Engineer: The target is the phage tail tube protein GTA-gp10 from Alphaproteobacteria.

Target sequence: MSAQPTHPVAQAARGEAVLHIDGRPLILCLTMGALARLETAFGVDSLPALEARLRNLSSRDVLVVISALLHGTALSPADLASCRIHPDEAIAAITKAFDGAGV

Starting nanobody, numbered sequentially: QVQLVESGGGLVQAGGSLRLSCAASGSDILFLARGWYRQAPGKQRELVAVITVFGSTKYADSVEGRSTISSDNAKNTVYLQLSSLKPEDTAVYYCNARVFSSRSRVGVQDYWGQGTQVTVSS

Computed backbone of the complex, before any changes:
């Protein structure tokens, strides 16, 4: 096997997390844009309202969060609903993206 | 900015219980995580418990099974319930918050409270 790396690595920038979607490694990152997309998707207009909303996520809400956090790839919640995503990996990746935000 | 005020510390007998509170102030902020750290004399500050924006919790091994972290969003307050207290739990307990603010260039900042003393007598 060639040792030539040709794809982005999630840890190149702090705050990035990898989530495999249909076996493809995609990057989640909590950016200002991601926060704006979350506010829009959940119909809230403040960060405290967003925080309250994020505390009780349904399975569909998790897909909305993934869609908003995707970096470099655009997949809607509807697109994600038809993809293979391991629930435990999704929760871990979302958590890591929020834990590593900023800096 | 964000201010964190701890309360609920004090002197307690071994085997007893304590509830620490941390009230947060600030506007247009998102708490990514809130938690409790402690520092005993001559030791480094260590994590006790953390709760994330999603409600997930993590505990230090030394308090697992006898501590509970929770939040009350209406009061903008996080709590640490400690039970079965031991003399080695004696420390200053600090509230910590990891905060995202739309007004900050950095985005995420850590804030710390002033600390509250917990003393466990045998």
């Amino acid at each position: 096997m060639s040792a030539q790396p040709t794809h982005p690595v999630a840890q190149a920038a702090r705050g990035e997390a990898v989530l495999h979607i249909d076996g493809r490694p995609l990057i989640l990152c909590l950016t200002m844009g991601a926060l704006a997309r979350l506010e829009t998707a959940f119909g809230v207009d403040s960060l405290p309202a967003l925080e309250a909303r994020l505390r009780n996520l349904s399975s569909r809400d998790v897909l909305v969060v993934i869609s908003a956090l995707l970096h470099g790839t655009a997949l809607s919640p509807a697109d994600l609903a038809s993809c293979r995503i391991h629930p435990d990996e999704a929760i871990a990746a979302i958590t890591k993206a929020f834990d590593g935000a900023g800096v | 900015q964000v201010q964190l005020v701890e309360s609920g510390g004090g002197l307690v007998q071994a085997g007893g219980s304590l509830r620490l509170s941390c009230a947060a102030s600030g506007s247009d902020i998102l708490f990514l995580a809130r938690g409790w750290y402690r520092q005993a004399p001559g030791k480094q500050r260590e994590l006790v418990a953390v709760i994330t924006v999603f409600g997930s919790t993590k505990y230090a091994d030394s308090v697992e099974g006898r501590s509970t972290i929770s939040s009350d969003n209406a009061k903008n307050t996080v709590y640490l319930q400690l039970s079965s207290l031991k003399p080695e739990d004696t420390a200053v307990y600090y509230c910590n918050a990891r905060v995202f603010s739309s007004r900050s260039r950095v985005g995420v900042q850590d804030y710390w409270g002033q600390g509250t003393q917990v003393t466990v007598s045998s």

Analyst: Every structure and every effect on binding here comes from computation, not measurement.

Engineer: I'm thinking about Thr52Leu in the binder's CDR2. Worth it?

Analyst: Not for binding; essentially no change is expected. The starting design has no reliable placement on the target, and in the variant Leu52 only grazes the target's Arg55 and Thr95. The larger, nonpolar side chain seems to find little to grip, so the start remains the working design.

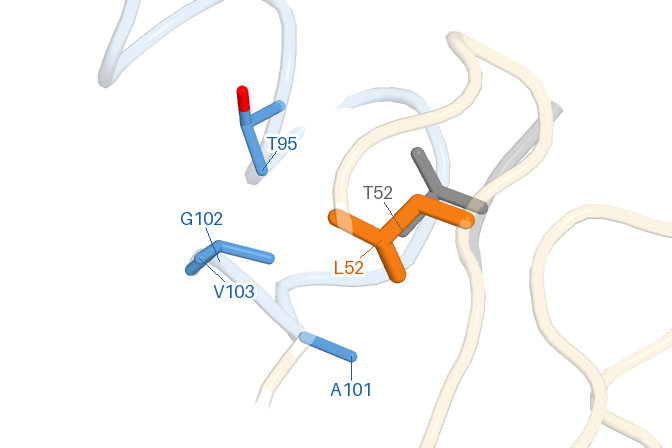
Thr52Leu, with the old side chain gray, the new one orange, and target Thr95, Ala101, Gly102 and Val103 blue. Here and below, any dashes link polar atoms that lie close in one sampled model; the text follows the consensus of the predictions, so the two can differ.

Engineer: Is Phe31Gly in CDR1 likely to harm binding?

Analyst: Yes, it is predicted to be harmful. Glycine removes an aromatic ring and loosens the backbone, but neither version docks convincingly, so no contact explains the drop. Phe31 stays.

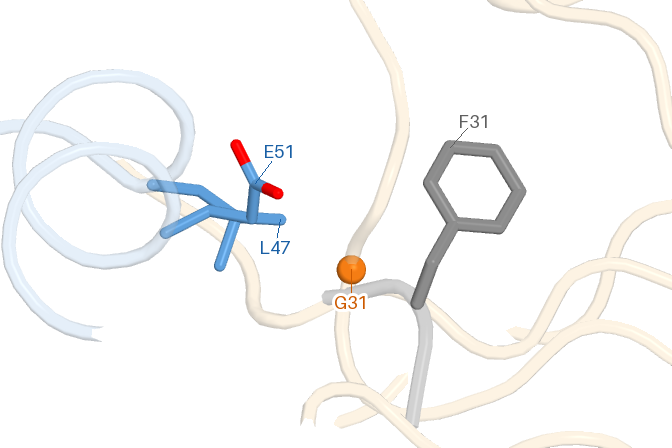
Phe31Gly with target Leu47 and Glu51.

Engineer: Any binding benefit from Asp28Pro in CDR1?

Analyst: None; it's a predicted liability. Proline removes a charge and restricts the backbone, which might distort the loop, though both poses are too uncertain to tell. Asp28 stays.

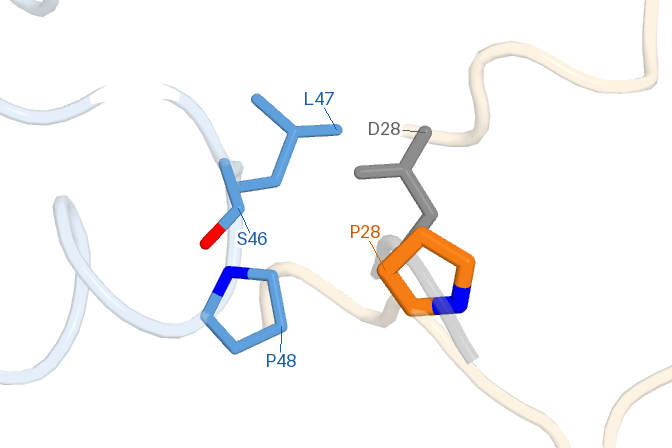
Asp28Pro with target Ser46, Leu47 and Pro48.

Engineer: Could Phe54Gln in CDR2 hurt the interaction?

Analyst: Yes, it is expected to hurt. A hydrophobic ring becomes a polar amide, but without a dependable pose for either, the cause is unclear. Phe54 is kept.

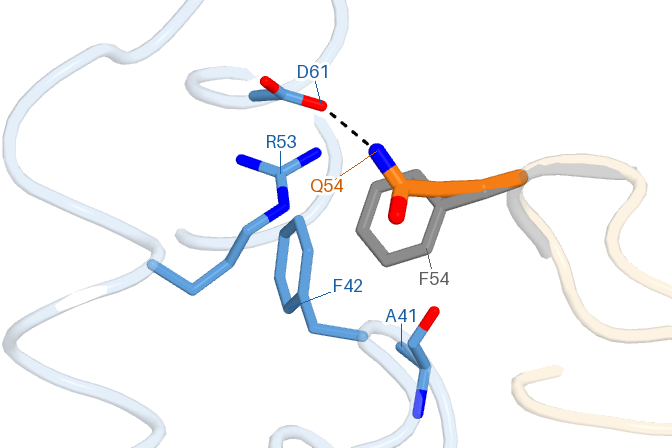
Phe54Gln, with the old binder overlaid on the new pose, beside target Ala41, Phe42, Arg53 and Asp61.

Engineer: Is Leu32Val in CDR1 expected to enhance or reduce affinity?

Analyst: It is expected to enhance it. The binder now takes a defined position, with Val32 against the target's Phe98. The shorter, branched side chain may let the loop settle onto that helix while staying hydrophobic. This becomes the working design.

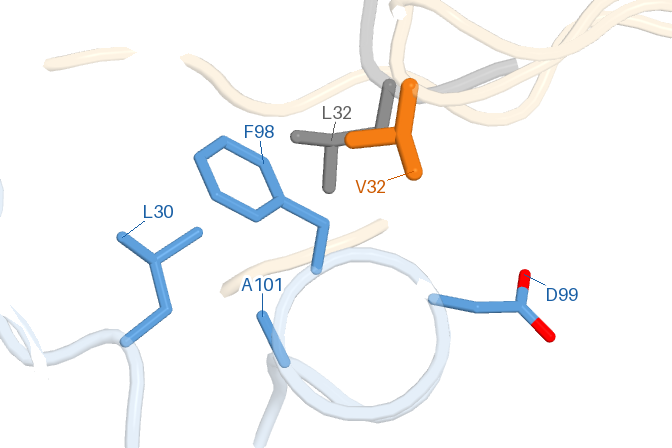
Leu32Val with target Leu30, Phe98, Asp99 and Ala101.

Engineer: Is Phe54Asn + Ser101Trp, in CDR2 and CDR3, worth making?

Analyst: Probably not; binding is predicted to fall sharply. In the working design, Phe54 nestles among the target's Leu54, Leu57, Ile94, Thr95 and Phe98, while Ser101 skims target Leu47. The variant has no reliable pose. Asparagine seems poorly suited to that greasy patch, but tryptophan's bulk could also be responsible. Neither swap is kept.

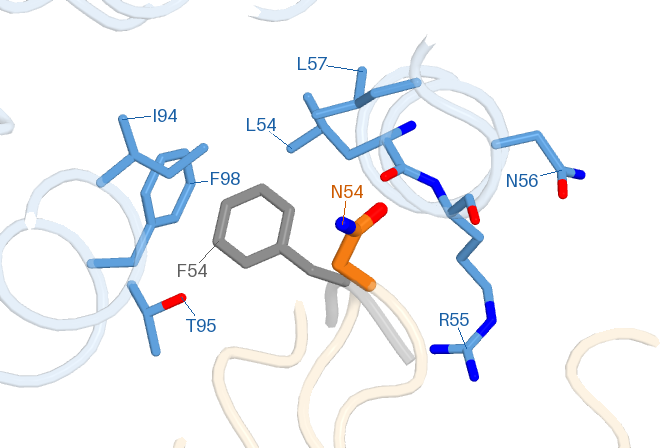
Phe54Asn, overlaid on the earlier pose, with target Leu54, Leu57, Ile94, Thr95 and Phe98.

Engineer: Is Gly55Trp + Ser101Leu, in the same two loops, likely to be harmful?

Analyst: Yes, the predicted harm is large. The binder's Gly55 and Ser101 only brush target Arg55 and Leu47, respectively, and enlarging both leaves the docking uncertain. Crowding or lost glycine flexibility could explain it, but this round can't separate the swaps. Both are dropped.

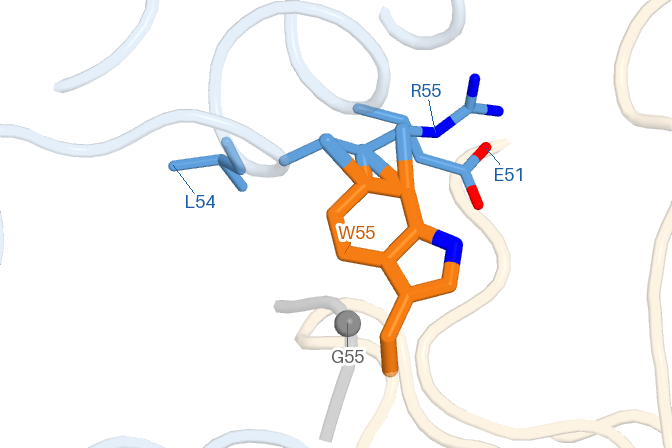
Gly55Trp with target Glu51, Leu54 and Arg55.

Engineer: Any benefit from Val53Tyr in CDR2?

Analyst: None; it's a major predicted liability. Val53 rests against the target's helical Glu51 and Leu54, and with tyrosine no clear pose emerges. Its hydroxyl may be hard to accommodate, or the ring may not fit with the binder's present side chains. The working design keeps valine.

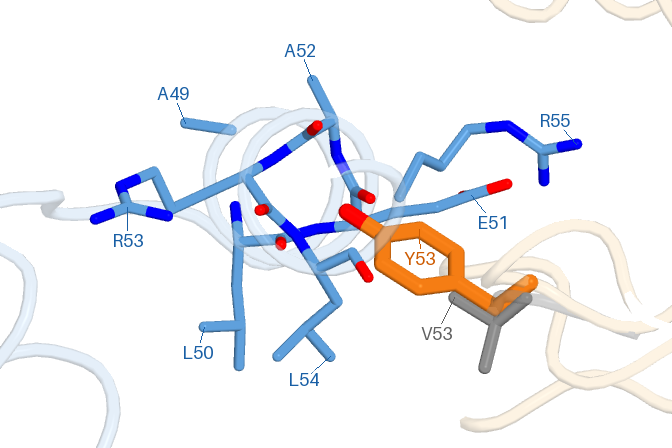
Val53Tyr, overlaid on the earlier pose, with target residues including Glu51, Leu54 and Arg55.

Engineer: Would Leu30Ile in CDR1 hurt the interaction?

Analyst: Yes, badly, according to the prediction. The binder's Leu30 lies against target Leu47, Leu50 and Glu51, while the isoleucine variant can't be placed reliably. Isoleucine is the same size but branches nearer the backbone, which suggests that shape matters here as well as hydrophobicity. Leucine stays.

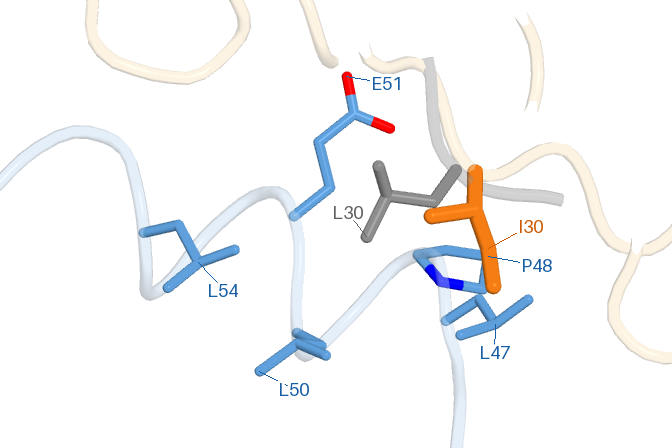
Leu30Ile, overlaid on the earlier pose, with target Leu47, Pro48, Leu50, Glu51 and Leu54.

Engineer: Should Ile29Trp, next door, raise or lower affinity?

Analyst: It is expected to lower it. Ile29 lightly touches target Leu47, Pro48 and Glu51; tryptophan grazes only the first two. Elsewhere, the binder's Phe100 gains packing against target Leu30, but its Val108 loses a backbone-to-backbone hydrogen bond with target Ala101. That loss may outweigh the gain, and the swap is dropped.

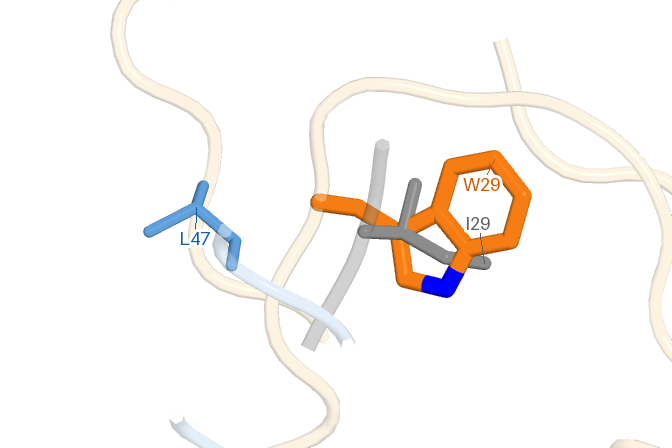
Ile29Trp with target Leu47.

Engineer: What about Phe100Trp + Gly107Phe in CDR3? Worth it?

Analyst: Probably not; a steep fall in binding is predicted. Phe100 sits against the target's Met32, Leu35 and Ala101, and Gly107 just reaches target Ala101 and Gly102. With both enlarged, the pose becomes unreliable. Either ring could crowd the interface, and neither is carried forward.

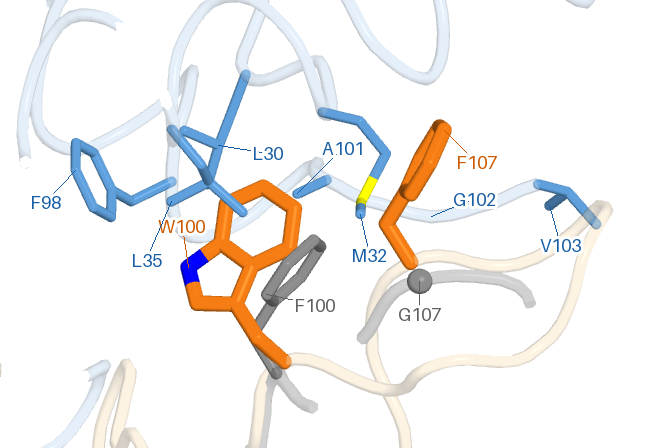
Phe100Trp + Gly107Phe, overlaid on the earlier pose, with target residues including Met32, Leu35, Ala101 and Gly102.

Engineer: Is Arg34Leu + Val53Phe, in CDR1 and CDR2, likely to harm binding?

Analyst: No, it is predicted to be strongly beneficial. Arg34 gives up a salt bridge to target Glu51, and Leu34 makes no lasting contact. Phe53 keeps valine's packing against target Glu51 and Leu54, extends it to Arg55 and Phe98, and adds a backbone hydrogen bond to Arg55.

The binder also shifts. Its Thr52 now packs against and hydrogen-bonds to target Asp99, and its Asp28 bonds to the backbone of target Leu47. Meanwhile, its Leu30 leaves target Leu50, and its Phe31 loses both packing and a backbone hydrogen bond with Glu51. Both swaps enter the working design.

Engineer: Why would phenylalanine suit position 53 when tyrosine doesn't?

Analyst: It has no hydroxyl to satisfy, which may suit the nonpolar surface of target Leu54 and Phe98. Alternatively, removing Arg34 may free the binder to shift and admit a ring. Neither swap appears alone, so the credit goes to the pair.

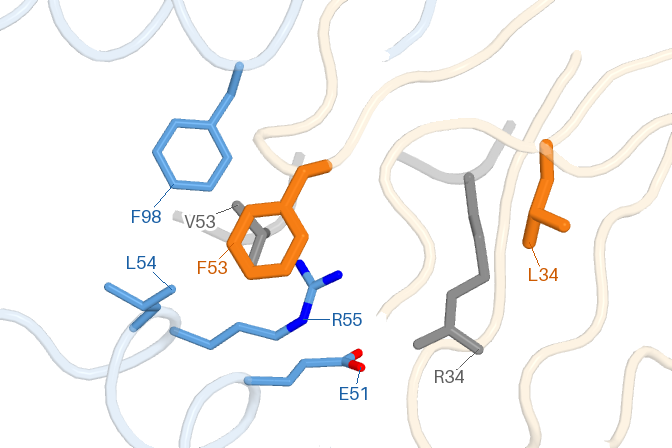
Arg34Leu + Val53Phe with target Glu51, Leu54, Arg55 and Phe98.

Engineer: Any binding benefit from Ile29Val in CDR1?

Analyst: Yes, a predicted benefit. Valine skims target Leu47, Pro48 and Glu51 just as isoleucine does, so the differences lie elsewhere. The binder's Leu30 regains target Leu50, Phe31 recovers its backbone bond to target Glu51, and Phe100 gains packing against target Ala101, though Asp28 loses its bond to Leu47. A smaller side chain may help the loop seat itself. Val29 joins the working design.

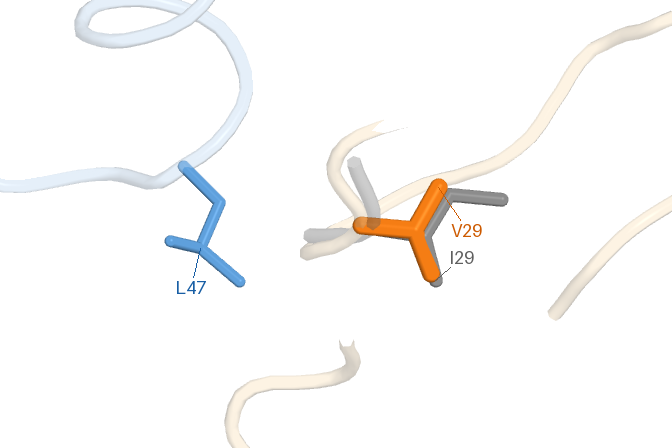
Ile29Val with target Leu47.

Engineer: Could Ser56Phe + Ser102Asn, in CDR2 and CDR3, hurt the interaction?

Analyst: Yes, it is expected to hurt severely. Ser56 hydrogen-bonds to target Asp99, Ser102 brushes target Met32 and Leu47, and the variant has no trustworthy pose. Phenylalanine's side chain can't make that bond, though asparagine may contribute to the loss too. Both serines stay.

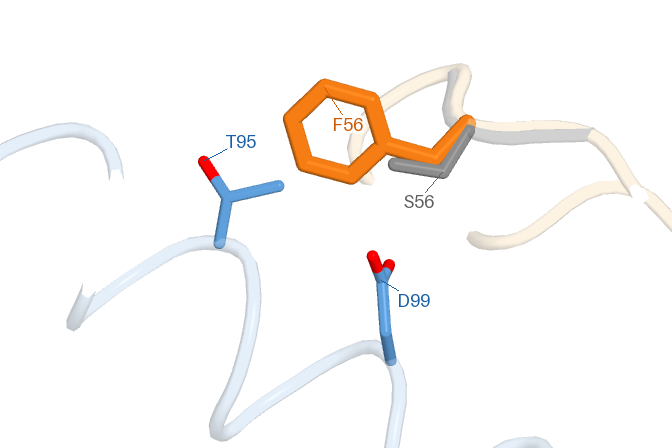
Ser56Phe, overlaid on the earlier pose, with target Thr95 and Asp99.

Engineer: Is Ser102Val expected to enhance or reduce affinity?

Analyst: It is expected to reduce it. Valine turns serine's glancing contact with target Leu47 into real packing, and the binder's Phe54 picks up target Ile94. Those gains don't explain the decline. The working design is unchanged.

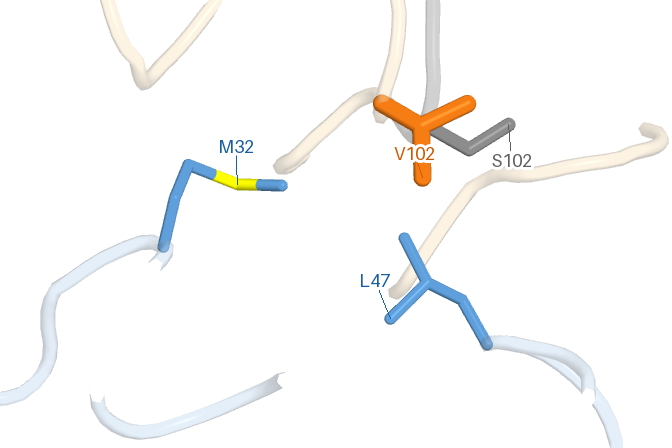
Ser102Val with target Met32 and Leu47.

Engineer: Is Ser56Ile in CDR2 worth making?

Analyst: Probably not; binding is predicted to drop a long way. Isoleucine removes the hydroxyl that bonds to target Asp99, and the binder no longer docks convincingly. Together with the phenylalanine round, this suggests that the carboxylate needs a small, polar partner. Ser56 stays.

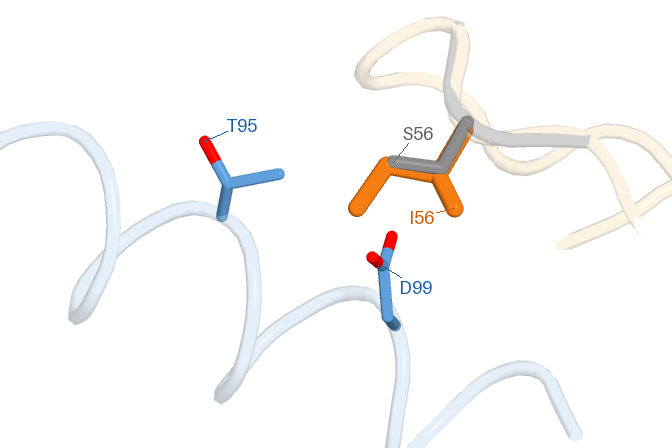
Ser56Ile, overlaid on the earlier pose, with target Thr95 and Asp99.

Engineer: Which design comes out best overall?

Analyst: The one carrying Ile29Val + Leu32Val + Arg34Leu + Val53Phe. It is predicted to bind far better than the start, with moderate confidence in its modelled interface.

Its sequence: QVQLVESGGGLVQAGGSLRLSCAASGSDVLFVALGWYRQAPGKQRELVAVITFFGSTKYADSVEGRSTISSDNAKNTVYLQLSSLKPEDTAVYYCNARVFSSRSRVGVQDYWGQGTQVTVSS

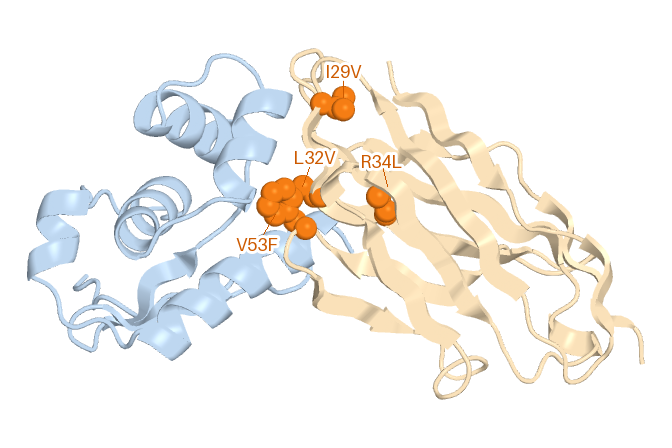
The final complex, with the target pale blue, the binder pale orange, and side chains that differ from the start as orange spheres.

Engineer: What does this target want from a binder?

Analyst: The predictions favor hydrophobic packing from all three loops. In CDR1, leucine at 30 fits the target's Leu47, Leu50 and Glu51. In CDR2, phenylalanine at 53, introduced alongside leucine at 34, covers target Glu51, Leu54, Arg55 and Phe98, while phenylalanine at 54 meets Leu57, Thr95 and Phe98. In CDR3, phenylalanine at 100 spans the target's Leu30 through Met32, Leu35 and Ala101. Compact valines are preferred at 29 and 32, the latter ending up against target Gly102.

They also favor hydrogen bonds around that packing: the binder's small, hydroxyl-bearing Thr52 and Ser56 to target Asp99, its Arg98 to the backbone of Gly102, and the backbones of its Phe31 and Phe53 to Glu51 and Arg55.

They argue against a large nonpolar residue at binder position 56, a polar amide at 54, isoleucine at 30, tryptophan at 29, valine at 102, and tyrosine at 53, at least with Arg34 present. Extra bulk at 55, 100, 101 and 107 also looks risky, though that evidence comes only from paired swaps.